Engineer: Which surface of this Blautia acyltransferase does the nanobody cover?
The target is MIELADNVRLSFNVTFVTHDGGTWAFRDNKRYADVIRYGKIYVGEHTFIGTGVIIMPGVTIGKRCVIGAGAVITRDIPANSVAVGVPAKVISTTEQYAEKCLKEQRTYNKEEYLRDKRKYLLEWLK
The starting binder is QVQLVESGGGSVQAGGSLRLSCAASGSVLSFHEMGWFRQAPGKEREGVAALRIVAGVPYYANSVKGRFTVSLDNAKNTVYLQMNSLKPEDTALYYCAAKKEFSYYDEIFEDMDYWGQGTQVTVSA

Predicted complex (target, then binder):
């Protein structure tokens, strides 16, 4: 029901919702006793899935995406996209994100960073 | 109102190649899924290859993986099926199909909304 392509990376507490558990609320009624619903999930190669992301049934996520922490993915995501929020929306391309990261990296001393990563990361988050 | 028109079928010897085209009367980008099915005489119609349009991710039946490629030419509003290393078992009427709307619990190749008329592919030994 779940397929992850090569080099997909998952952070912590990622949830893949593949079945409709809400049917429990009415399956004791004989009219609905045999209702079963499920949707397969696919995540394209080299995509990163952030902490606490929820992926809804039937969703296909394209390759080389960055899915922000806490997002709820309710629709297919184009390749090379950064998506965040509840429900998740595409906010930029992966390339635009990479360029932003590169720009911010250029404002620090690389050797000092290797000695004190916590200090530099805290300064960058401001 | 959506019309799907297939072309590119024909006869070929085993090991050969063909490329099928499916031109859509509406924007291909408006579909959730678009793909190819086939039906051989005396058999049930089966899914062959499909493209999730937004994600750009293809799906293939196991019998055609590595030999067939589905692709989209957005400028021409056309989906293609490149069929390589064809076998006699690939002989069938090939249909283009499209699904308009996403639903959490739909499967790949299921509940297609629009169908083409089909194009014949014949592969001789």

Analyst: A patch made mostly of loops. The binder's CDR2 lies over target Y42, T60 and D76, while CDR3 covers target D20, R37, Y38, M56 to G58, T74 and R75. Numbering is sequential along each chain, not by an antibody scheme. Nothing here is measured: structures and binding effects are all model predictions.

Engineer: Should F to L at binder position 102 go into affinity maturation?

Analyst: No, it is predicted to undermine binding badly. In CDR3, F102 rests against target G58 and R75. With leucine, the model cannot place the binder reliably, suggesting that the flat ring matters.

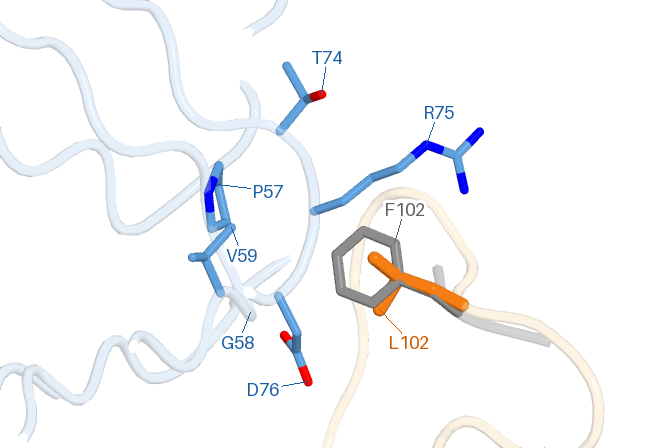
F to L at position 102 near target G58 and R75, with the old side chain gray, the new one orange and target residues blue. Here and below, any dashes link polar atoms that lie close in one sampled model; a bond that most other predictions lack is treated as absent in the text.

Engineer: Sort R to K at position 52 with Y to F at position 59: stronger, weaker or no change?

Analyst: Stronger, by prediction, so this becomes the parent sequence. In CDR2, K52 keeps arginine's salt bridge to target D76 and its hydrogen bonds to T60 and the G58 backbone. F59 still touches target Y42 but loses the hydrogen bond to T60. This mutant alone cannot apportion credit.

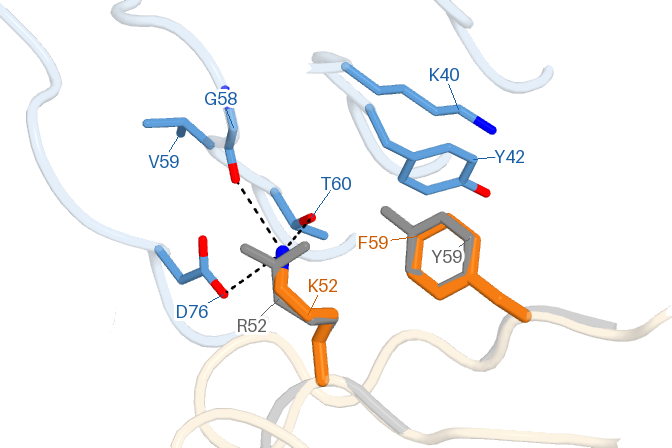
R to K at position 52 and Y to F at position 59, near target Y42, G58, T60 and D76.

Engineer: Quick question: do H to K at position 32 and K to H at position 52 help?

Analyst: No, predicted binding is far worse. H32, in CDR1, only grazes target D76, and the mutant has no dependable placement. Shorter and mostly neutral, histidine probably cannot replace K52's salt bridge, though either mutation could be responsible.

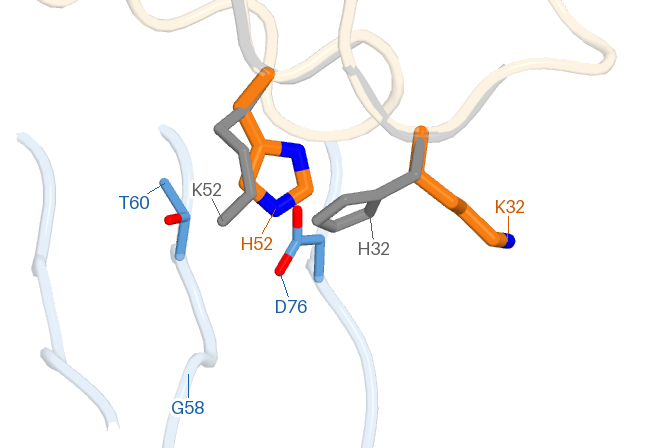
H to K at position 32 and K to H at position 52, overlaid on the parent's pose near target G58, T60 and D76.

Engineer: Do Y to I at position 104 and E to D at position 107 weaken binding?

Analyst: Yes, greatly, the model predicts. Y104 lies against target M56, P57 and T74 and makes a backbone-to-backbone hydrogen bond with G58. Isoleucine loses that bond and keeps only glancing contacts. Either acid at 107 just brushes target Y38 to K40, so position 104 is the likelier cause.

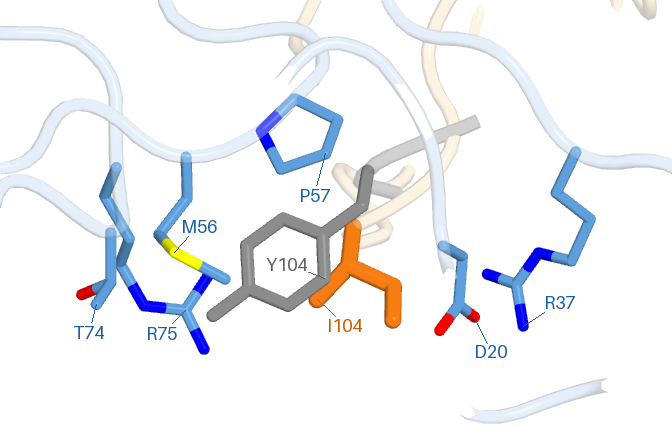
Y to I at position 104, near target M56, P57 and T74.

Engineer: Tell me what F to L at position 102 with Y to A at position 104 does to affinity.

Analyst: It lowers predicted affinity sharply. L102 merely skims target R75, and A104 skims P57. Binder F59 gains contact with target K40, apparently too little to offset two missing rings.

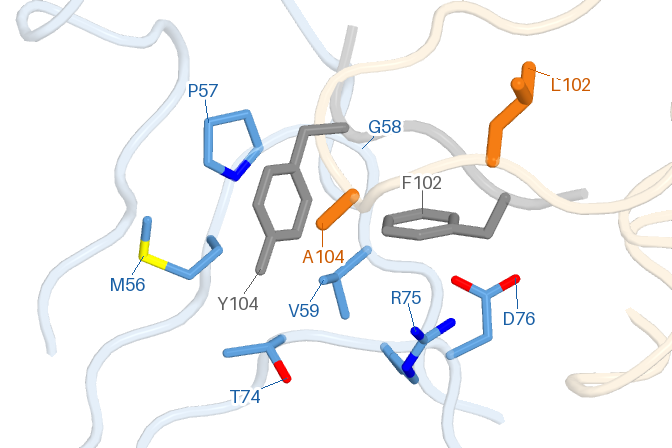
F to L at position 102 and Y to A at position 104, near target M56, P57, G58 and R75.

Engineer: Does E to Q at position 107 tend to improve or spoil binding?

Analyst: It improves predicted binding and joins the parent sequence. Where glutamate hardly touched, glutamine settles against target Y38 and hydrogen-bonds to its backbone. An amide can donate a hydrogen bond, unlike a carboxylate, which may explain the gain.

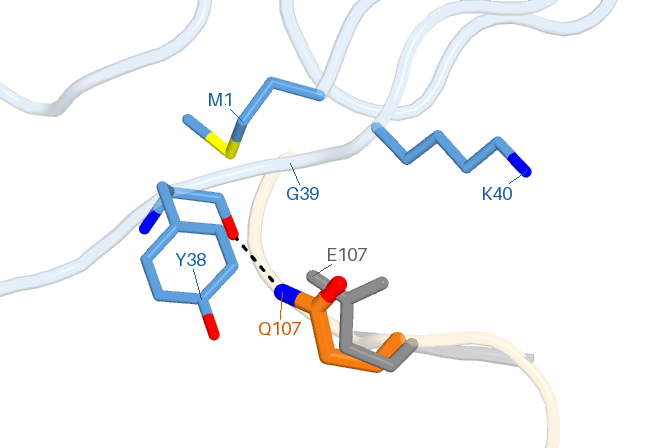
E to Q at position 107, near target Y38, G39 and K40.

Engineer: Should Y to R at position 104 and Y to F at position 105 go forward?

Analyst: No, they are expected to undermine binding. R104 trades the tyrosine's contacts for a salt bridge with target D20. Y105 touches target D20, R37, Y38 and P57, whereas phenylalanine keeps only the first two. Binder Q107 also stops resting against Y38. The new charge pair apparently cannot repay these losses.

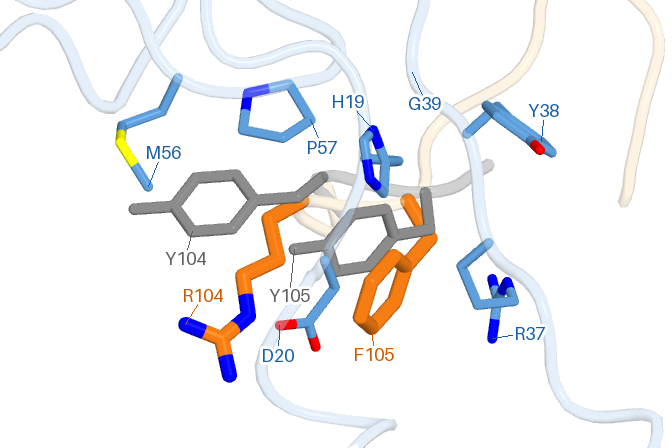
Y to R at position 104 and Y to F at position 105, near target D20, R37, Y38 and P57.

Engineer: Which bin for F to Y at position 59 with Y to Q at position 104?

Analyst: Weaker predicted binder. Y59 swaps contact with target Y42 for a hydrogen bond to T60. Q104 retains only target P57, losing M56, T74 and the G58 bond. Both may contribute.

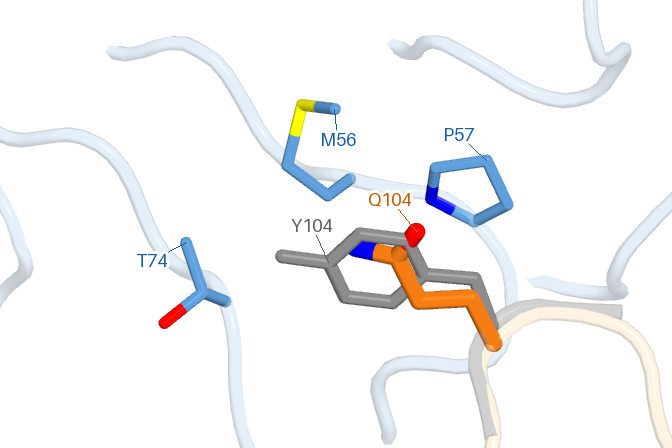
Y to Q at position 104, near target M56, P57 and T74.

Engineer: Does F to Y at position 102 make it bind better?

Analyst: No, computed binding is far worse. Tyrosine keeps target R75 but leaves G58. Binder Y104 loses M56 and P57, and Q107 loses its Y38 hydrogen bond, although F59 gains T60. One added hydroxyl seems to unseat much of CDR3.

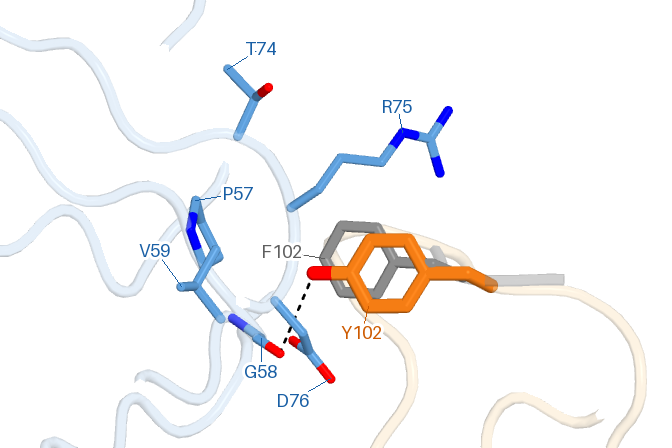
F to Y at position 102, near target P57, G58 and R75.

Engineer: Do F to Y at position 102 and Y to I at position 105 weaken binding?

Analyst: Yes, predicted binding falls steeply. I105 loses target Y38 but gains a hydrogen bond from its backbone to R37. Y102 again leaves target G58, and binder Y104 loses M56, P57 and its G58 bond. Y102 is damaging alone, so isoleucine's share is unclear.

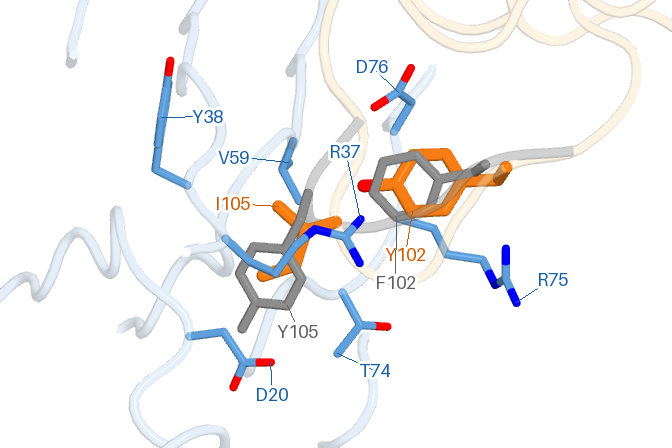
F to Y at position 102 and Y to I at position 105, near target R37, Y38 and R75.

Engineer: What does F to Y at position 59 alone do to affinity?

Analyst: It lowers predicted affinity. The hydroxyl bonds to target T60, but the ring leaves Y42. In this parent sequence, the aromatic contact seems worth more than the hydrogen bond.

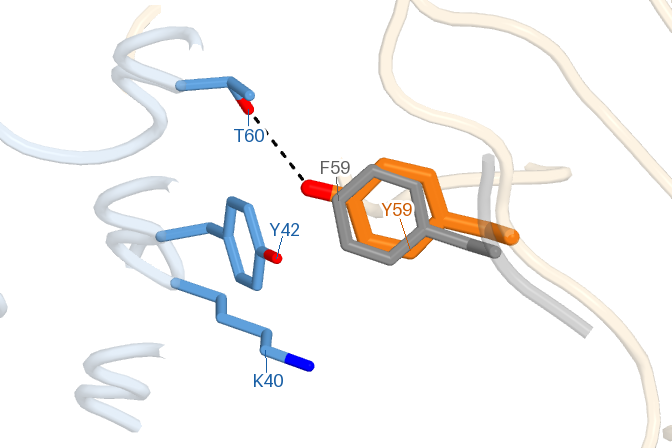
F to Y at position 59, near target Y42 and T60.

Engineer: Do V to N at position 54 and Q to F at position 107 improve or spoil binding?

Analyst: They spoil predicted binding severely, leaving no trustworthy arrangement. In CDR2, V54 sits against target D76 and P78, where asparagine would be more polar. Phenylalanine lacks the amide for bonding to target Y38. Either could be at fault.

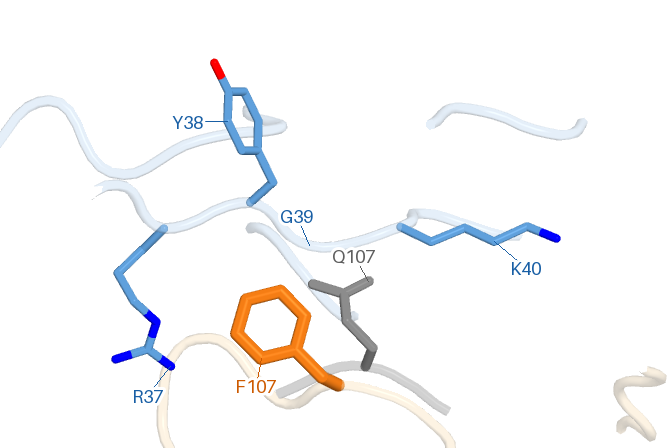
Q to F at position 107, near target Y38, G39 and K40.

Engineer: Should F to L at position 59 and F to W at position 102 enter maturation?

Analyst: No, the expected loss is large. L59 loses target Y42 and finds no lasting partner. W102 touches target T74 and R75 but not G58, so the larger ring may fit poorly. Their effects cannot be separated.

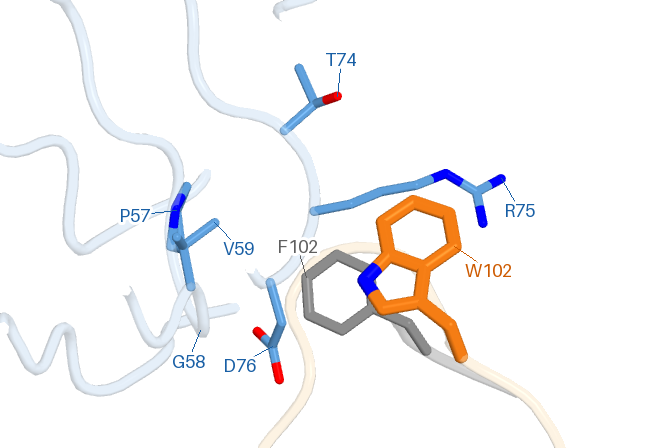
F to W at position 102, near target G58, T74 and R75.

Engineer: Sort K to L at position 52 with Y to F at position 105.

Analyst: Much weaker, by prediction, with no convincing bound position. Leucine cannot make lysine's bonds to target G58, T60 and D76, a plausible cause, but Y105's hydroxyl is gone too.

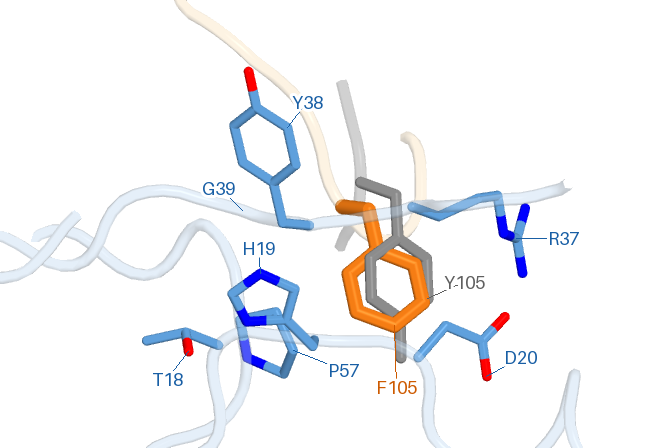
Y to F at position 105, overlaid on the parent's pose near target D20, R37 and Y38.

Engineer: Does Y to L at position 105 give better binding?

Analyst: No, modelled binding is far worse. Leucine keeps target D20, R37 and P57 but loses Y38. Binder F102 leaves G58, and Y104 trades M56 and P57 for D20. Y105 may therefore brace its neighbours.

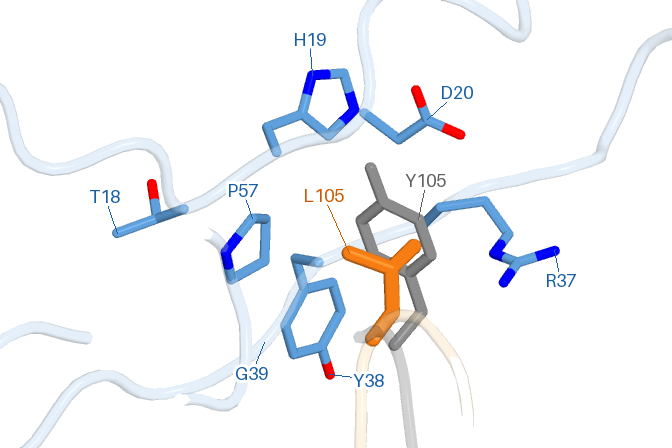
Y to L at position 105, near target D20, R37, Y38 and P57.

Engineer: Do F to E at position 59 and Y to K at position 105 weaken binding?

Analyst: Yes, heavily, in a prediction that cannot settle the binder's position. Charges replace the rings that met target Y42 and Y38, and lysine might also repel target R37.

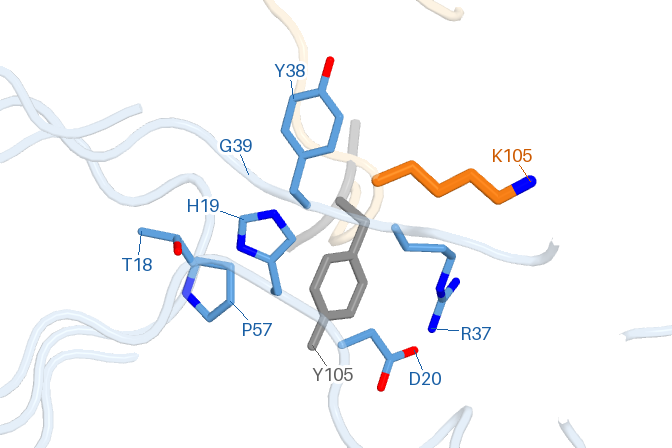
Y to K at position 105, overlaid on the parent's pose near target D20, R37 and Y38.

Engineer: Tell me how A to F at position 55 with Q to V at position 107 affects affinity.

Analyst: Predicted affinity plunges, and the complex is uncertain. In CDR2, A55 sits against target T60, where a ring may not fit. Valine cannot make glutamine's side-chain hydrogen bonds. Neither mutation is isolated.

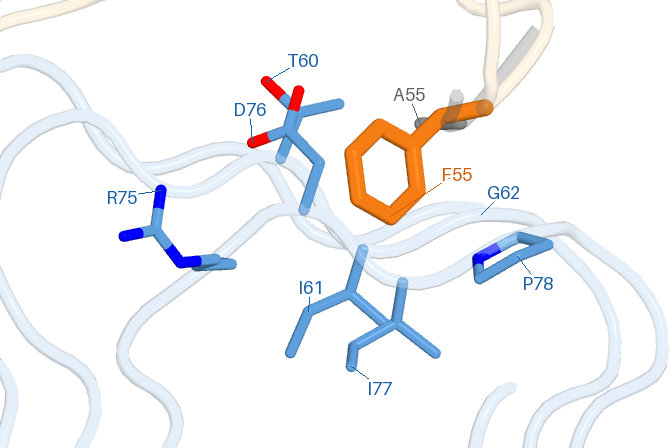
A to F at position 55, overlaid on the parent's pose near target T60, D76 and P78.

Engineer: Do V to I at position 57 and D to T at position 106 improve or spoil binding?

Analyst: They improve predicted binding, and both are kept. In CDR2, the longer I57 retains target Y42 and T60 and reaches G62 and K63. T106 brushes target Y38, where aspartate had no steady contact, and binder Q107 adds a hydrogen bond to target K40's backbone. Either mutation may drive the gain.

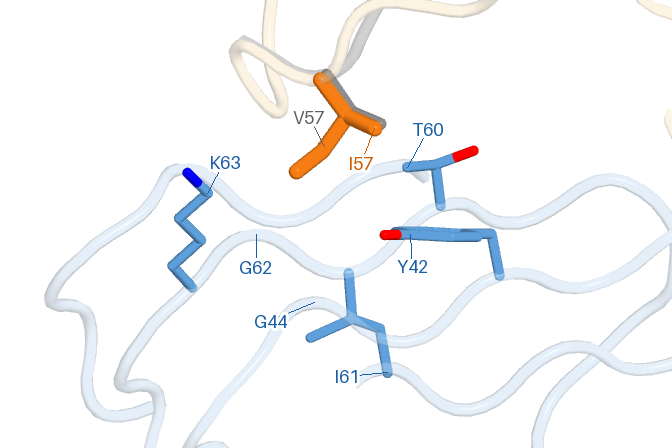
V to I at position 57, near target Y42, T60, G62 and K63.

Engineer: Which design comes out best?

Analyst: The one carrying K52, I57, F59, T106 and Q107. It is predicted to bind far better than the start, with a confidently modelled interface.
Its sequence is QVQLVESGGGSVQAGGSLRLSCAASGSVLSFHEMGWFRQAPGKEREGVAALKIVAGIPFYANSVKGRFTVSLDNAKNTVYLQMNSLKPEDTALYYCAAKKEFSYYTQIFEDMDYWGQGTQVTVSA

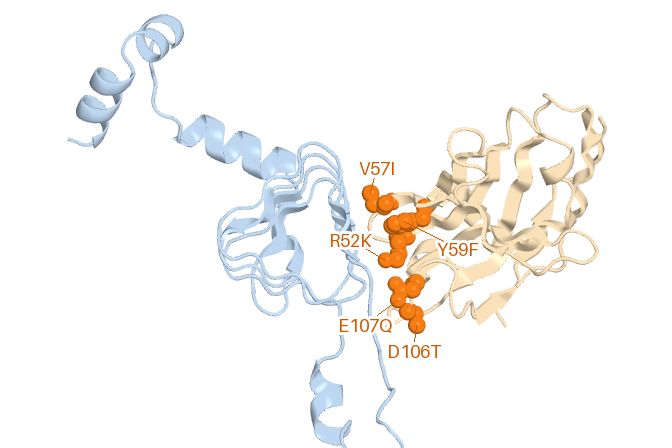
The final complex, with the target pale blue, the binder pale orange and the changed side chains as orange spheres.

Engineer: What does this target want from a binder?

Analyst: The predictions favor F102, Y104 and Y105 in CDR3, covering target R75, the stretch around P57, and Y38, with a neutral amide at 107 bonding to the target backbone. In CDR2, they favor a positive side chain at 52 facing target D76, phenylalanine at 59 against Y42, and compact nonpolar residues at 54, 55 and 57. Evidence for 52, 54, 55, 57, 104 and T106 comes only from paired mutations. They disfavor removing the CDR3 rings, adding a hydroxyl at 59 or 102, and trading broad ring contact for a lone polar bond.